# A nanobody against a RelE/ParE family toxin

A phenylalanine on one of the target's helices marks this site, a hydrophobic patch bordered by lysines, arginines and a β-strand. The target is a type II toxin-antitoxin system RelE/ParE family toxin from the Terrabacteria group, and the binder is a nanobody. Nothing here is measured: structures and outcomes alike are computed.

Target sequence: MSKFTIKFARSARKEISRLDKTIVTRIFPKIKALTQNPYPVGTRKIQGVKENLWRIRVGNYRIIYNVIEQESIIEIIAVRHRRDAYRY

Starting nanobody: QVQLVESGGGSVQAGGSLRLSCAASGSISSFIAVGWYRQAPGKQRELVAAIISQGITDYADFVKGRFTISRDNAKNTVYLQMNSLKPEDTAVYYCKASNSWPWNPDDDYGYWGQGTQVTVSS

Backbone model:
Amino acid sequence: MSKFTIKFARSARKEISRLDKTIVTRIFPKIKALTQNPYPVGTRKIQGVKENLWRIRVGNYRIIYNVIEQESIIEIIAVRHRRDAYRY
Amino acid sequence: QVQLVESGGGSVQAGGSLRLSCAASGSISSFIAVGWYRQAPGKQRELVAAIISQGITDYADFVKGRFTISRDNAKNTVYLQMNSLKPEDTAVYYCKASNSWPWNPDDDYGYWGQGTQVTVSS
């Protein structure tokens, strides 16, 4: 069994702090589930970068995360509305 | 640059209640999570309860509705109300403020308090 540690980048923490509780309530279970499976159905790899970056959708929001498999770490990079996340 | 001070521990009989406090010297709202952990002698430190930004809570399975975590941003303090205490709850209770998810006590992404002893006699 491999269980990942979730950490939050400063940018993601700032973005989360601005969200309504109802949105955060929908997003956090998806983040927590990454500890068991970093590649759930519906996630997509972000191409063209050195990092192992992935994107999942929750309603109109996107969660951008980096999977550092060697250290069993998932870093949440961004939690953004789709209109602000067009390059992901 | 954050110091955490736990208080409210002590000795009670089984079935009793205690309220633990974790007071922070800096802004506790700058962290994604604040959690309570416990460590009994000879055991690993384990998560008890965490409160995440916007007030979302997460509890260990063994809590089963007996404990309630809450935060008071004006007092920069997080509380753990412990009811229906059992001898198995005897441990040192630690507060941790963190920018990681709170169920991994071994990560280095946070600040620990010094702990407060809780002793529950049968």
């Amino acid at each position: 069994m491999s269980k990942f540690t979730i950490k939050f980048a400063r940018s993601a923490r700032k973005e989360i702090s601005r969200l309504d509780k109802t949105i955060v309530t929908r997003i956090f279970p998806k983040i927590k589930a990454l500890t068991q499976n970093p590649y759930p159905v519906g996630t997509r790899k972000i191409q063209g970068v050195k990092e192992n970056l992935w994107r999942i959708r929750v309603g109109n929001y996107r969660i951008i995360y980096n999977v550092i498999e060697q250290e069993s770490i998932i870093e949440i990079i961004a939690v953004r509305h789709r209109r602000d996340a067009y390059r992901y | 640059q954050v110091q955490l001070v736990e208080s409210g521990g002590g000795s009670v009989q089984a079935g009793g209640s205690l309220r633990l406090s974790c007071a922070a010297s800096g802004s506790i709202s700058s962290f994604i999570a604040v959690g309570w952990y416990r460590q009994a002698p000879g055991k690993q430190r384990e998560l008890v309860a965490a409160i995440i930004s916007q007030g979302i809570t997460d509890y260990a399975d063994f809590v089963k509705g007996r404990f309630t975590i809450s935060r008071d941003n004006a007092k920069n303090t997080v509380y753990l109300q412990m009811n229906s205490l059992k001898p198995e709850d005897t441990a040192v209770y630690y507060c941790k403020a963190s920018n990681s998810w709170p169920w991994n006590p071994d990560d280095d992404y946070g600040y620990w308090g010094q702990g407060t002893q809780v002793t529950v006699s049968s």

Numbering runs sequentially along each chain, not by an antibody scheme. At the start, binder Ile32, Ile52 and Trp101 surround that phenylalanine, target Phe28. Each trial makes its swaps on the incumbent, the best design so far.

## Trial 1: I56Y

Next to the starting design, the I56Y variant is predicted to bind far better. In CDR2, Ile56 reaches only target Val24, whereas Tyr56 lies against Thr25, Phe28 and Pro29. The broad ring probably covers this largely nonpolar helix surface more fully. Tyr56 is carried forward.

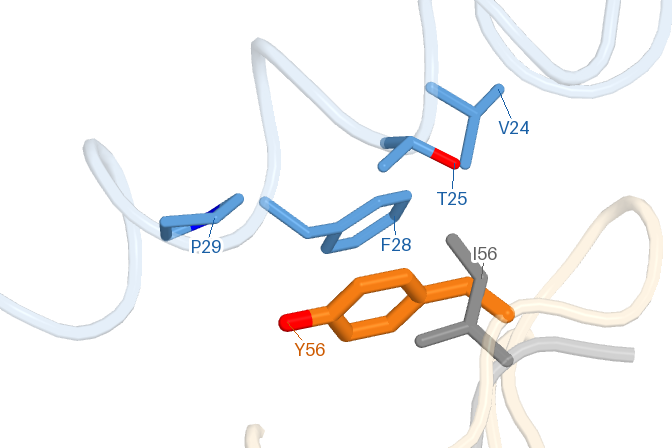
I56Y, with the old side chain gray, the new one orange, and target Val24, Thr25, Phe28 and Pro29 blue. In every panel, a dashed line is a polar contact in that particular model; the discussion ignores those that don't recur across predictions.

## Trial 2: Q54G

Q54G in CDR2 disfavors predicted binding. Gln54 hydrogen-bonds to the backbone of target Ser17 and Leu19 and rests against Val24; glycine only grazes Lys21 and Val24. Losing an amide that satisfies backbone groups at a helix end is the likely cost. Gln54 stays.

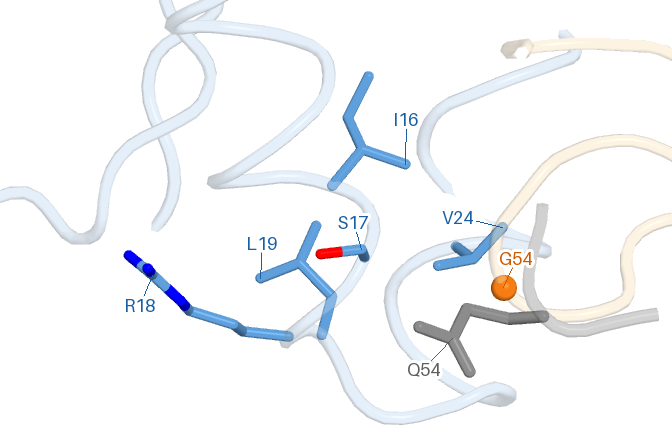
Q54G beside target Ile16, Ser17, Arg18, Leu19 and Val24.

## Trial 3: D58N

Against the incumbent, the D58N variant loses heavily on predicted affinity. Asp58 in CDR2 forms a salt bridge with target Lys32, which asparagine hardly reaches. The two side chains are nearly the same size, so charge appears to be what matters. Asp58 stays.

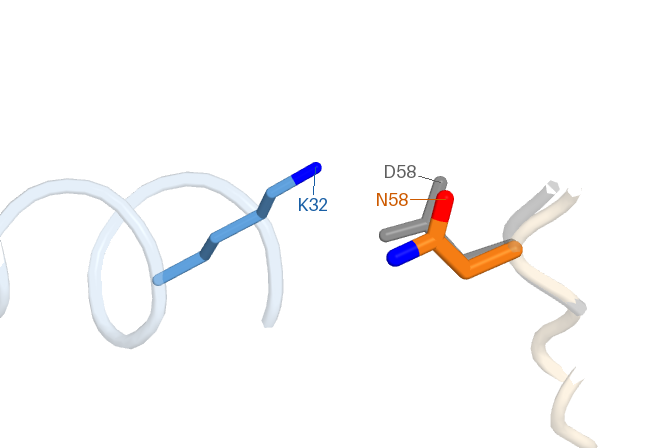
D58N beside target Lys32.

## Trial 4: I32N and Q54S

Versus the incumbent, I32N with Q54S is predicted to bind far worse. Ile32 in CDR1 normally contacts target Phe8, Arg13, Ile16 and Phe28, while Gln54 bonds to the target backbone. The variant cannot be placed reliably, so its contacts are unknown. Either added polarity at 32 or shorter reach at 54 could be responsible. Both swaps are dropped.

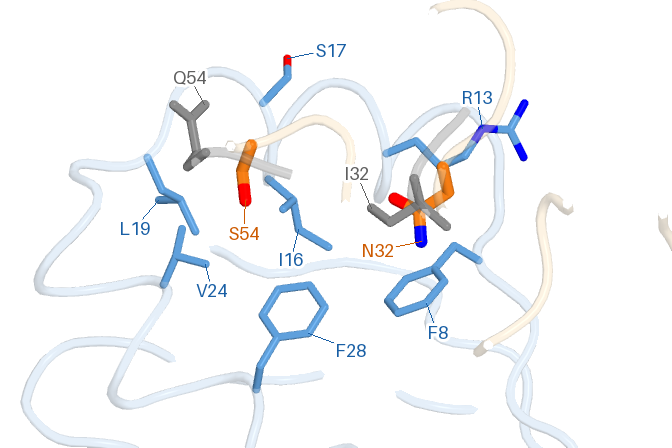
I32N and Q54S with target Phe8, Arg13, Ile16, Ser17, Leu19, Val24 and Phe28.

## Trial 5: N99D

With N99D, the binder ends up binding better in the model. This CDR3 position keeps its backbone hydrogen bond with target Phe8, while its hydrogen bond to Arg13 becomes a salt bridge, a plausible source of the gain. Nearby, binder Pro102 picks up target Lys32 and Thr35, and binder Asn104 bonds to Thr5. Asp99 is carried forward.

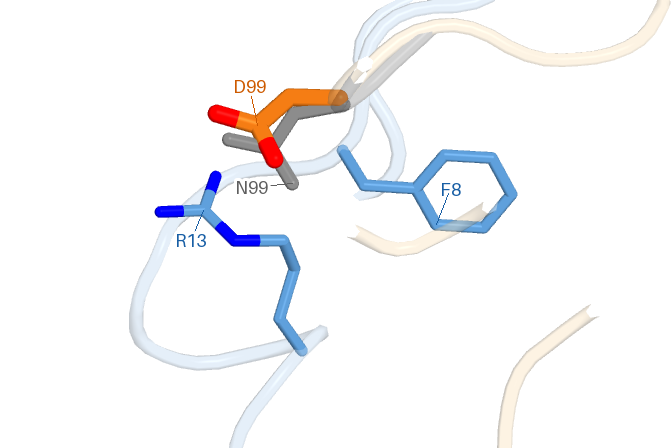
N99D beside target Phe8 and Arg13.

## Trial 6: S100L

The complex with the S100L variant is predicted to be far weaker than the incumbent's. Ser100 in CDR3 sits against target Lys7, between binder residues that pair with the target strand. The leucine variant has no trustworthy modelled position, so contacts cannot explain the loss. Ser100 stays.

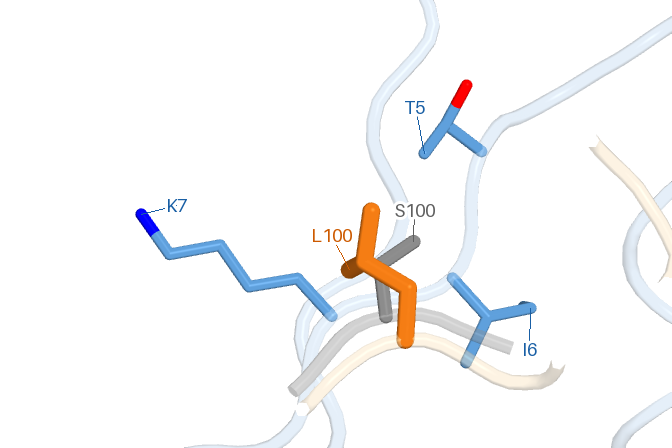
S100L with target Thr5, Ile6 and Lys7.

## Trial 7: S53I

Next to the incumbent, the S53I variant is predicted to bind far worse. Ser53 in CDR2 only skims the target, while isoleucine presses against Ile16, Ser17 and Phe28. However, binder Ile32 loses Ile16, and Pro102 loses Lys32 and Thr35. In this setting, the new contacts may come at the expense of existing ones. The variant is dropped.

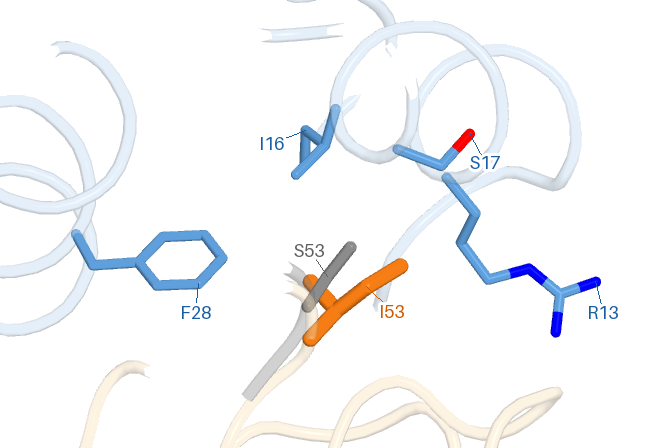
S53I beside target Arg13, Ile16, Ser17 and Phe28.

## Trial 8: S53I and W103T

Together, S53I and W103T favor predicted binding. Ile53 now settles against target Ile16 alone. In CDR3, Trp103 has no lasting target contact, and threonine just brushes Phe4 and Thr35. Binder Ser30 gains a backbone hydrogen bond to Arg13, and Gln54 gains one to the Ile16 backbone, although Asp99 loses its bond with Phe8.

Comparison with trial 7 shows that W103T turns the result around when Ile53 is present, perhaps by letting the loops reseat. Its effect alone is untested. Both swaps are carried forward.

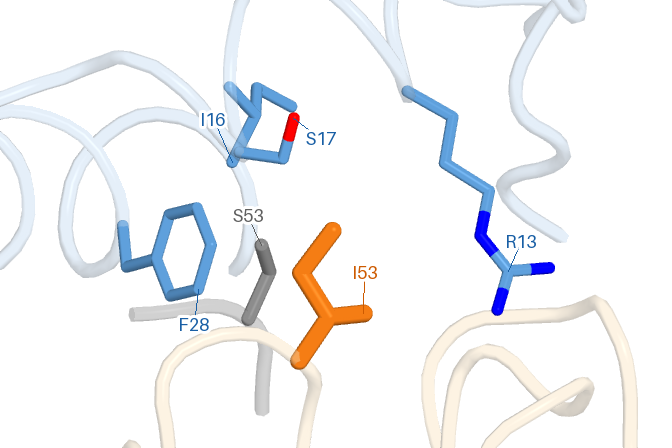
S53I beside target Arg13, Ile16, Ser17 and Phe28.

## Trial 9: I53L and S100F

Against the incumbent, the I53L and S100F variant roughly ties on predicted affinity. Leu53 extends beyond target Ile16 to Phe8 and Phe28. Phe100 lies against Ile6, Lys7 and Ile73, where serine makes only glancing contact. Meanwhile, binder Gln54 loses its bonds to Ile16 and Ser17, so extra packing may be offset by lost hydrogen bonding. The incumbent stands.

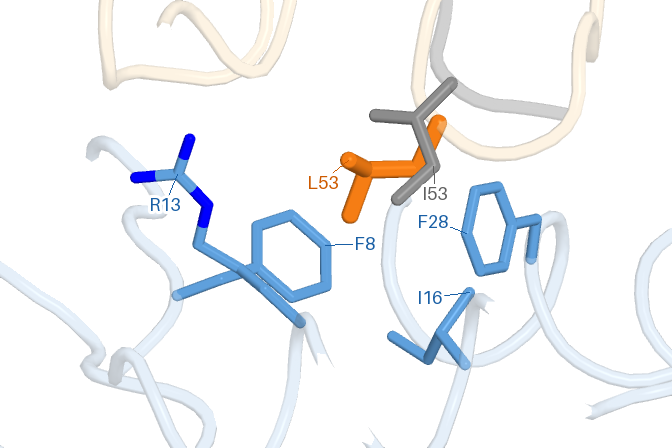
I53L beside target Phe8, Arg13, Ile16 and Phe28.

## Trial 10: Q54G

Versus the incumbent, Q54G is predicted to bind far worse. Gln54 now bonds to the backbone of target Ile16, Ser17 and Leu19, and glycine gives all of this up. The penalty exceeds that in trial 2, consistent with the glutamine's expanded role. Gln54 stays.

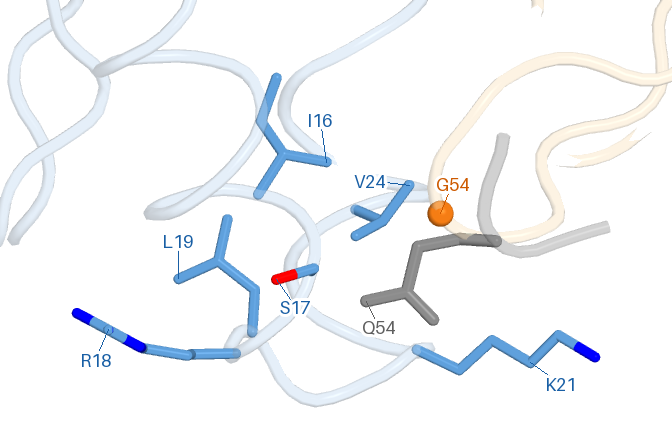
Q54G beside target Ile16, Ser17, Arg18, Leu19, Lys21 and Val24.

## Trial 11: D99E and N104L

With D99E and N104L, the binder ends up with weaker predicted binding. Asp99 has only faint target contact in this incumbent, and the longer glutamate restores a salt bridge with Arg13. Leu104, also in CDR3, lacks the backbone hydrogen bond that Asn104 makes with target Lys3. That loss may outweigh the bridge, but the swaps are not tested separately. Neither is kept.

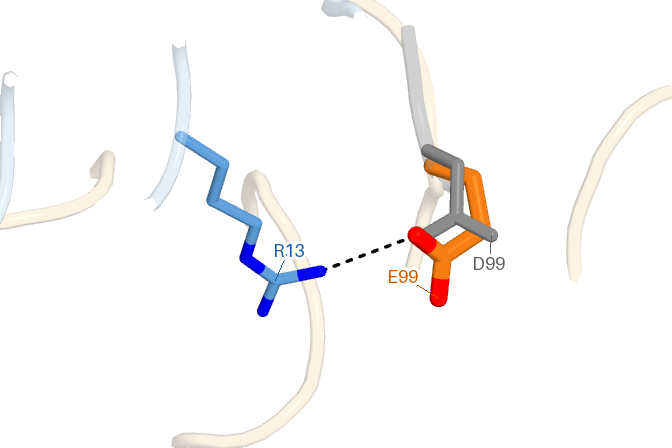
D99E beside target Arg13.

## Trial 12: F31I and S100L

The complex with the F31I and S100L variant is predicted to be far weaker than the incumbent's. Leu100 gains contact with target Thr5 and Lys7, but in CDR1 both position 31 and Ser30 lose backbone hydrogen bonds to Arg13. Since S100L fares badly alone, the share due to F31I is unclear. Both are dropped.

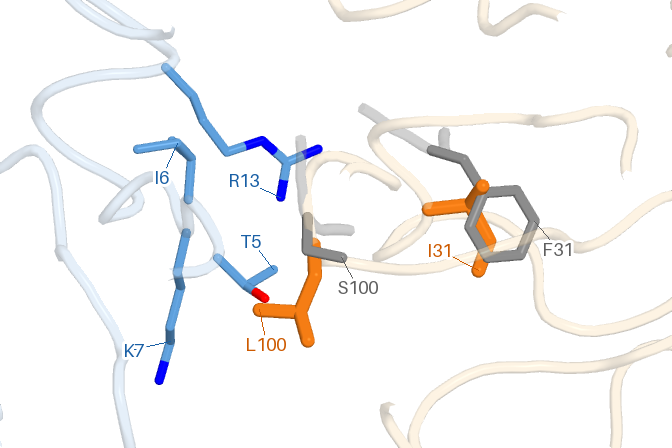
F31I and S100L with target Thr5, Ile6, Lys7 and Arg13.

## Trial 13: Q54G and P102Y

Next to the incumbent, the Q54G and P102Y variant is predicted to bind worse. Glycine again forfeits the bonds to the target backbone. Pro102 in CDR3 no longer has a stable contact, whereas tyrosine reaches target Lys3 and Thr35. The drop is milder than for Q54G alone, possibly through partial compensation. Neither swap is kept.

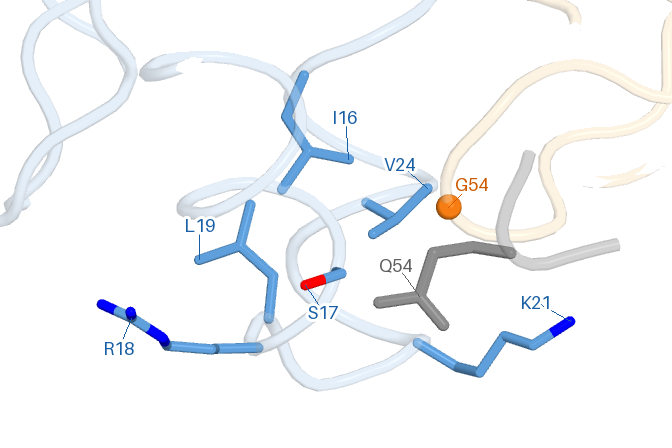
Q54G beside target Ile16, Ser17, Arg18, Leu19, Lys21 and Val24.

## Trial 14: P102Y

P102Y on its own disfavors predicted binding. Tyrosine again meets target Lys3 and Thr35, but binder Asn104 loses its bond to Lys3, and binder Asp107 and Tyr109 leave Thr5. Proline restricts the backbone, so it may help hold CDR3 along the target strand. Pro102 stays.

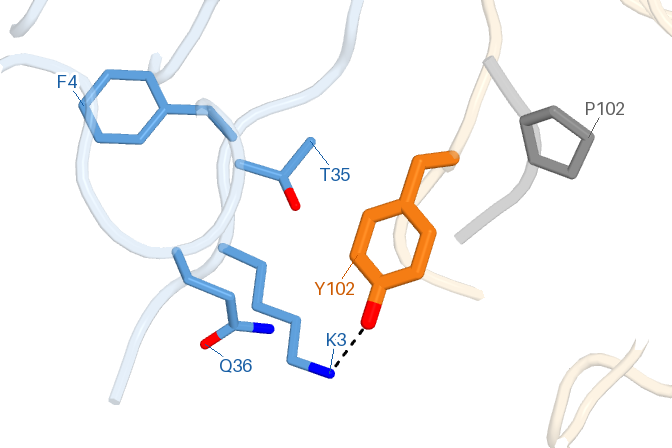
P102Y beside target Lys3, Phe4, Thr35 and Gln36.

## Trial 15: A33D

Against the incumbent, the A33D variant loses on predicted affinity. Neither side chain at this CDR1 position makes lasting contact with the target. Binder Gln54 loses its bond to Ile16, and Asp58 sits less snugly against Lys32, suggesting an indirect effect on loop placement. Ala33 stays.

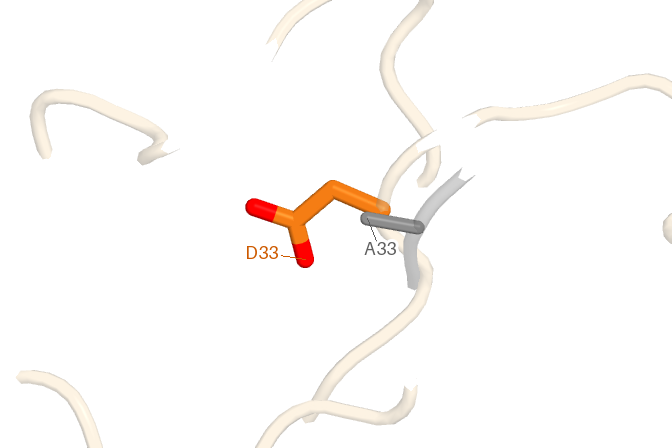
A33D, with no target residue close enough to be drawn.

## Trial 16: A33D and S100L

Versus the incumbent, A33D with S100L is predicted to bind far worse. Asp33 remains away from the target, Leu100 rests against target Lys7, and the lost contacts match trial 15. Leucine deepens the drop, but the contacts do not show why. Size alone is unlikely to explain it, since the variant carrying Phe100 ties. Both swaps are dropped.

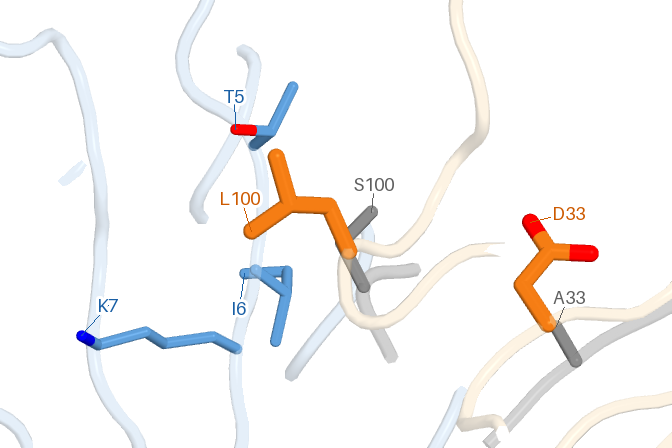
A33D and S100L with target Thr5, Ile6 and Lys7.

## Trial 17: I32V and D58S

With I32V and D58S, the binder ends up binding worse in the model. Val32 retains isoleucine's contacts with target Phe8 and Arg13, while Ser58 gives up the salt bridge with Lys32. Trial 3 makes the missing charge the likelier cause, though valine may contribute. Neither swap is kept.

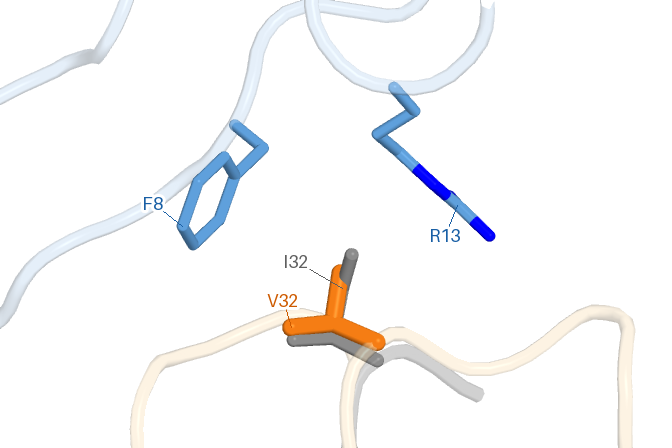
I32V beside target Phe8 and Arg13.

## The resulting design

The best design comes from trial 8 and carries S53I, I56Y, N99D and W103T. It is predicted to bind far better than the start, with a confidently modelled interface.

Final nanobody: QVQLVESGGGSVQAGGSLRLSCAASGSISSFIAVGWYRQAPGKQRELVAAIIIQGYTDYADFVKGRFTISRDNAKNTVYLQMNSLKPEDTAVYYCKASDSWPTNPDDDYGYWGQGTQVTVSS

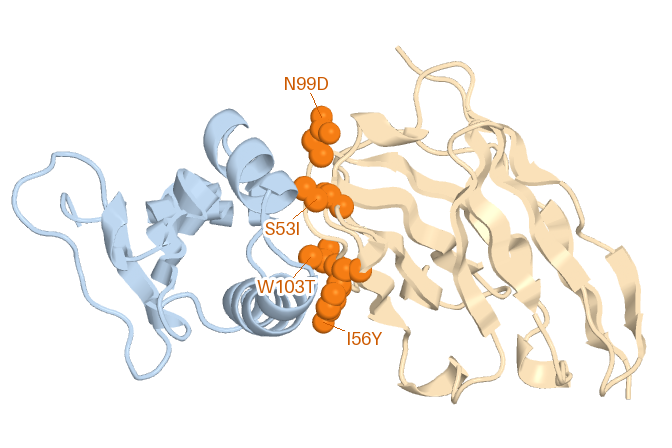
The whole complex, with the target pale blue, the binder pale orange and the changed side chains as orange spheres.

## What this target wants

On the helical side, the predictions favor an aromatic at binder position 56 against target Thr25 and Phe28, a negative charge at 58 for Lys32, and glutamine at 54 for the backbone of Ile16, Ser17 and Leu19. A hydrophobic side chain at 32 covers Phe8, while binder residues 29 to 31 make backbone hydrogen bonds to Arg13. Isoleucine at 53 is favored only in company with Thr103.

On the strand side, binder Trp101, never varied, pairs with the backbone of target Ile6 and nestles among Phe8, Phe28, Ile31 and Lys32. Binder Asn104, Asp107 and Tyr109 extend the interface along Lys3, Thr5 and Lys7. Aspartate is favored over asparagine at 99, although its salt bridge does not persist in the final model.

The predictions argue against glycine at 54, a neutral residue at 58, leucine at 100, tyrosine at 102 and aspartate at 33. They also warn against judging a swap by its new contacts alone, since those often come with losses elsewhere.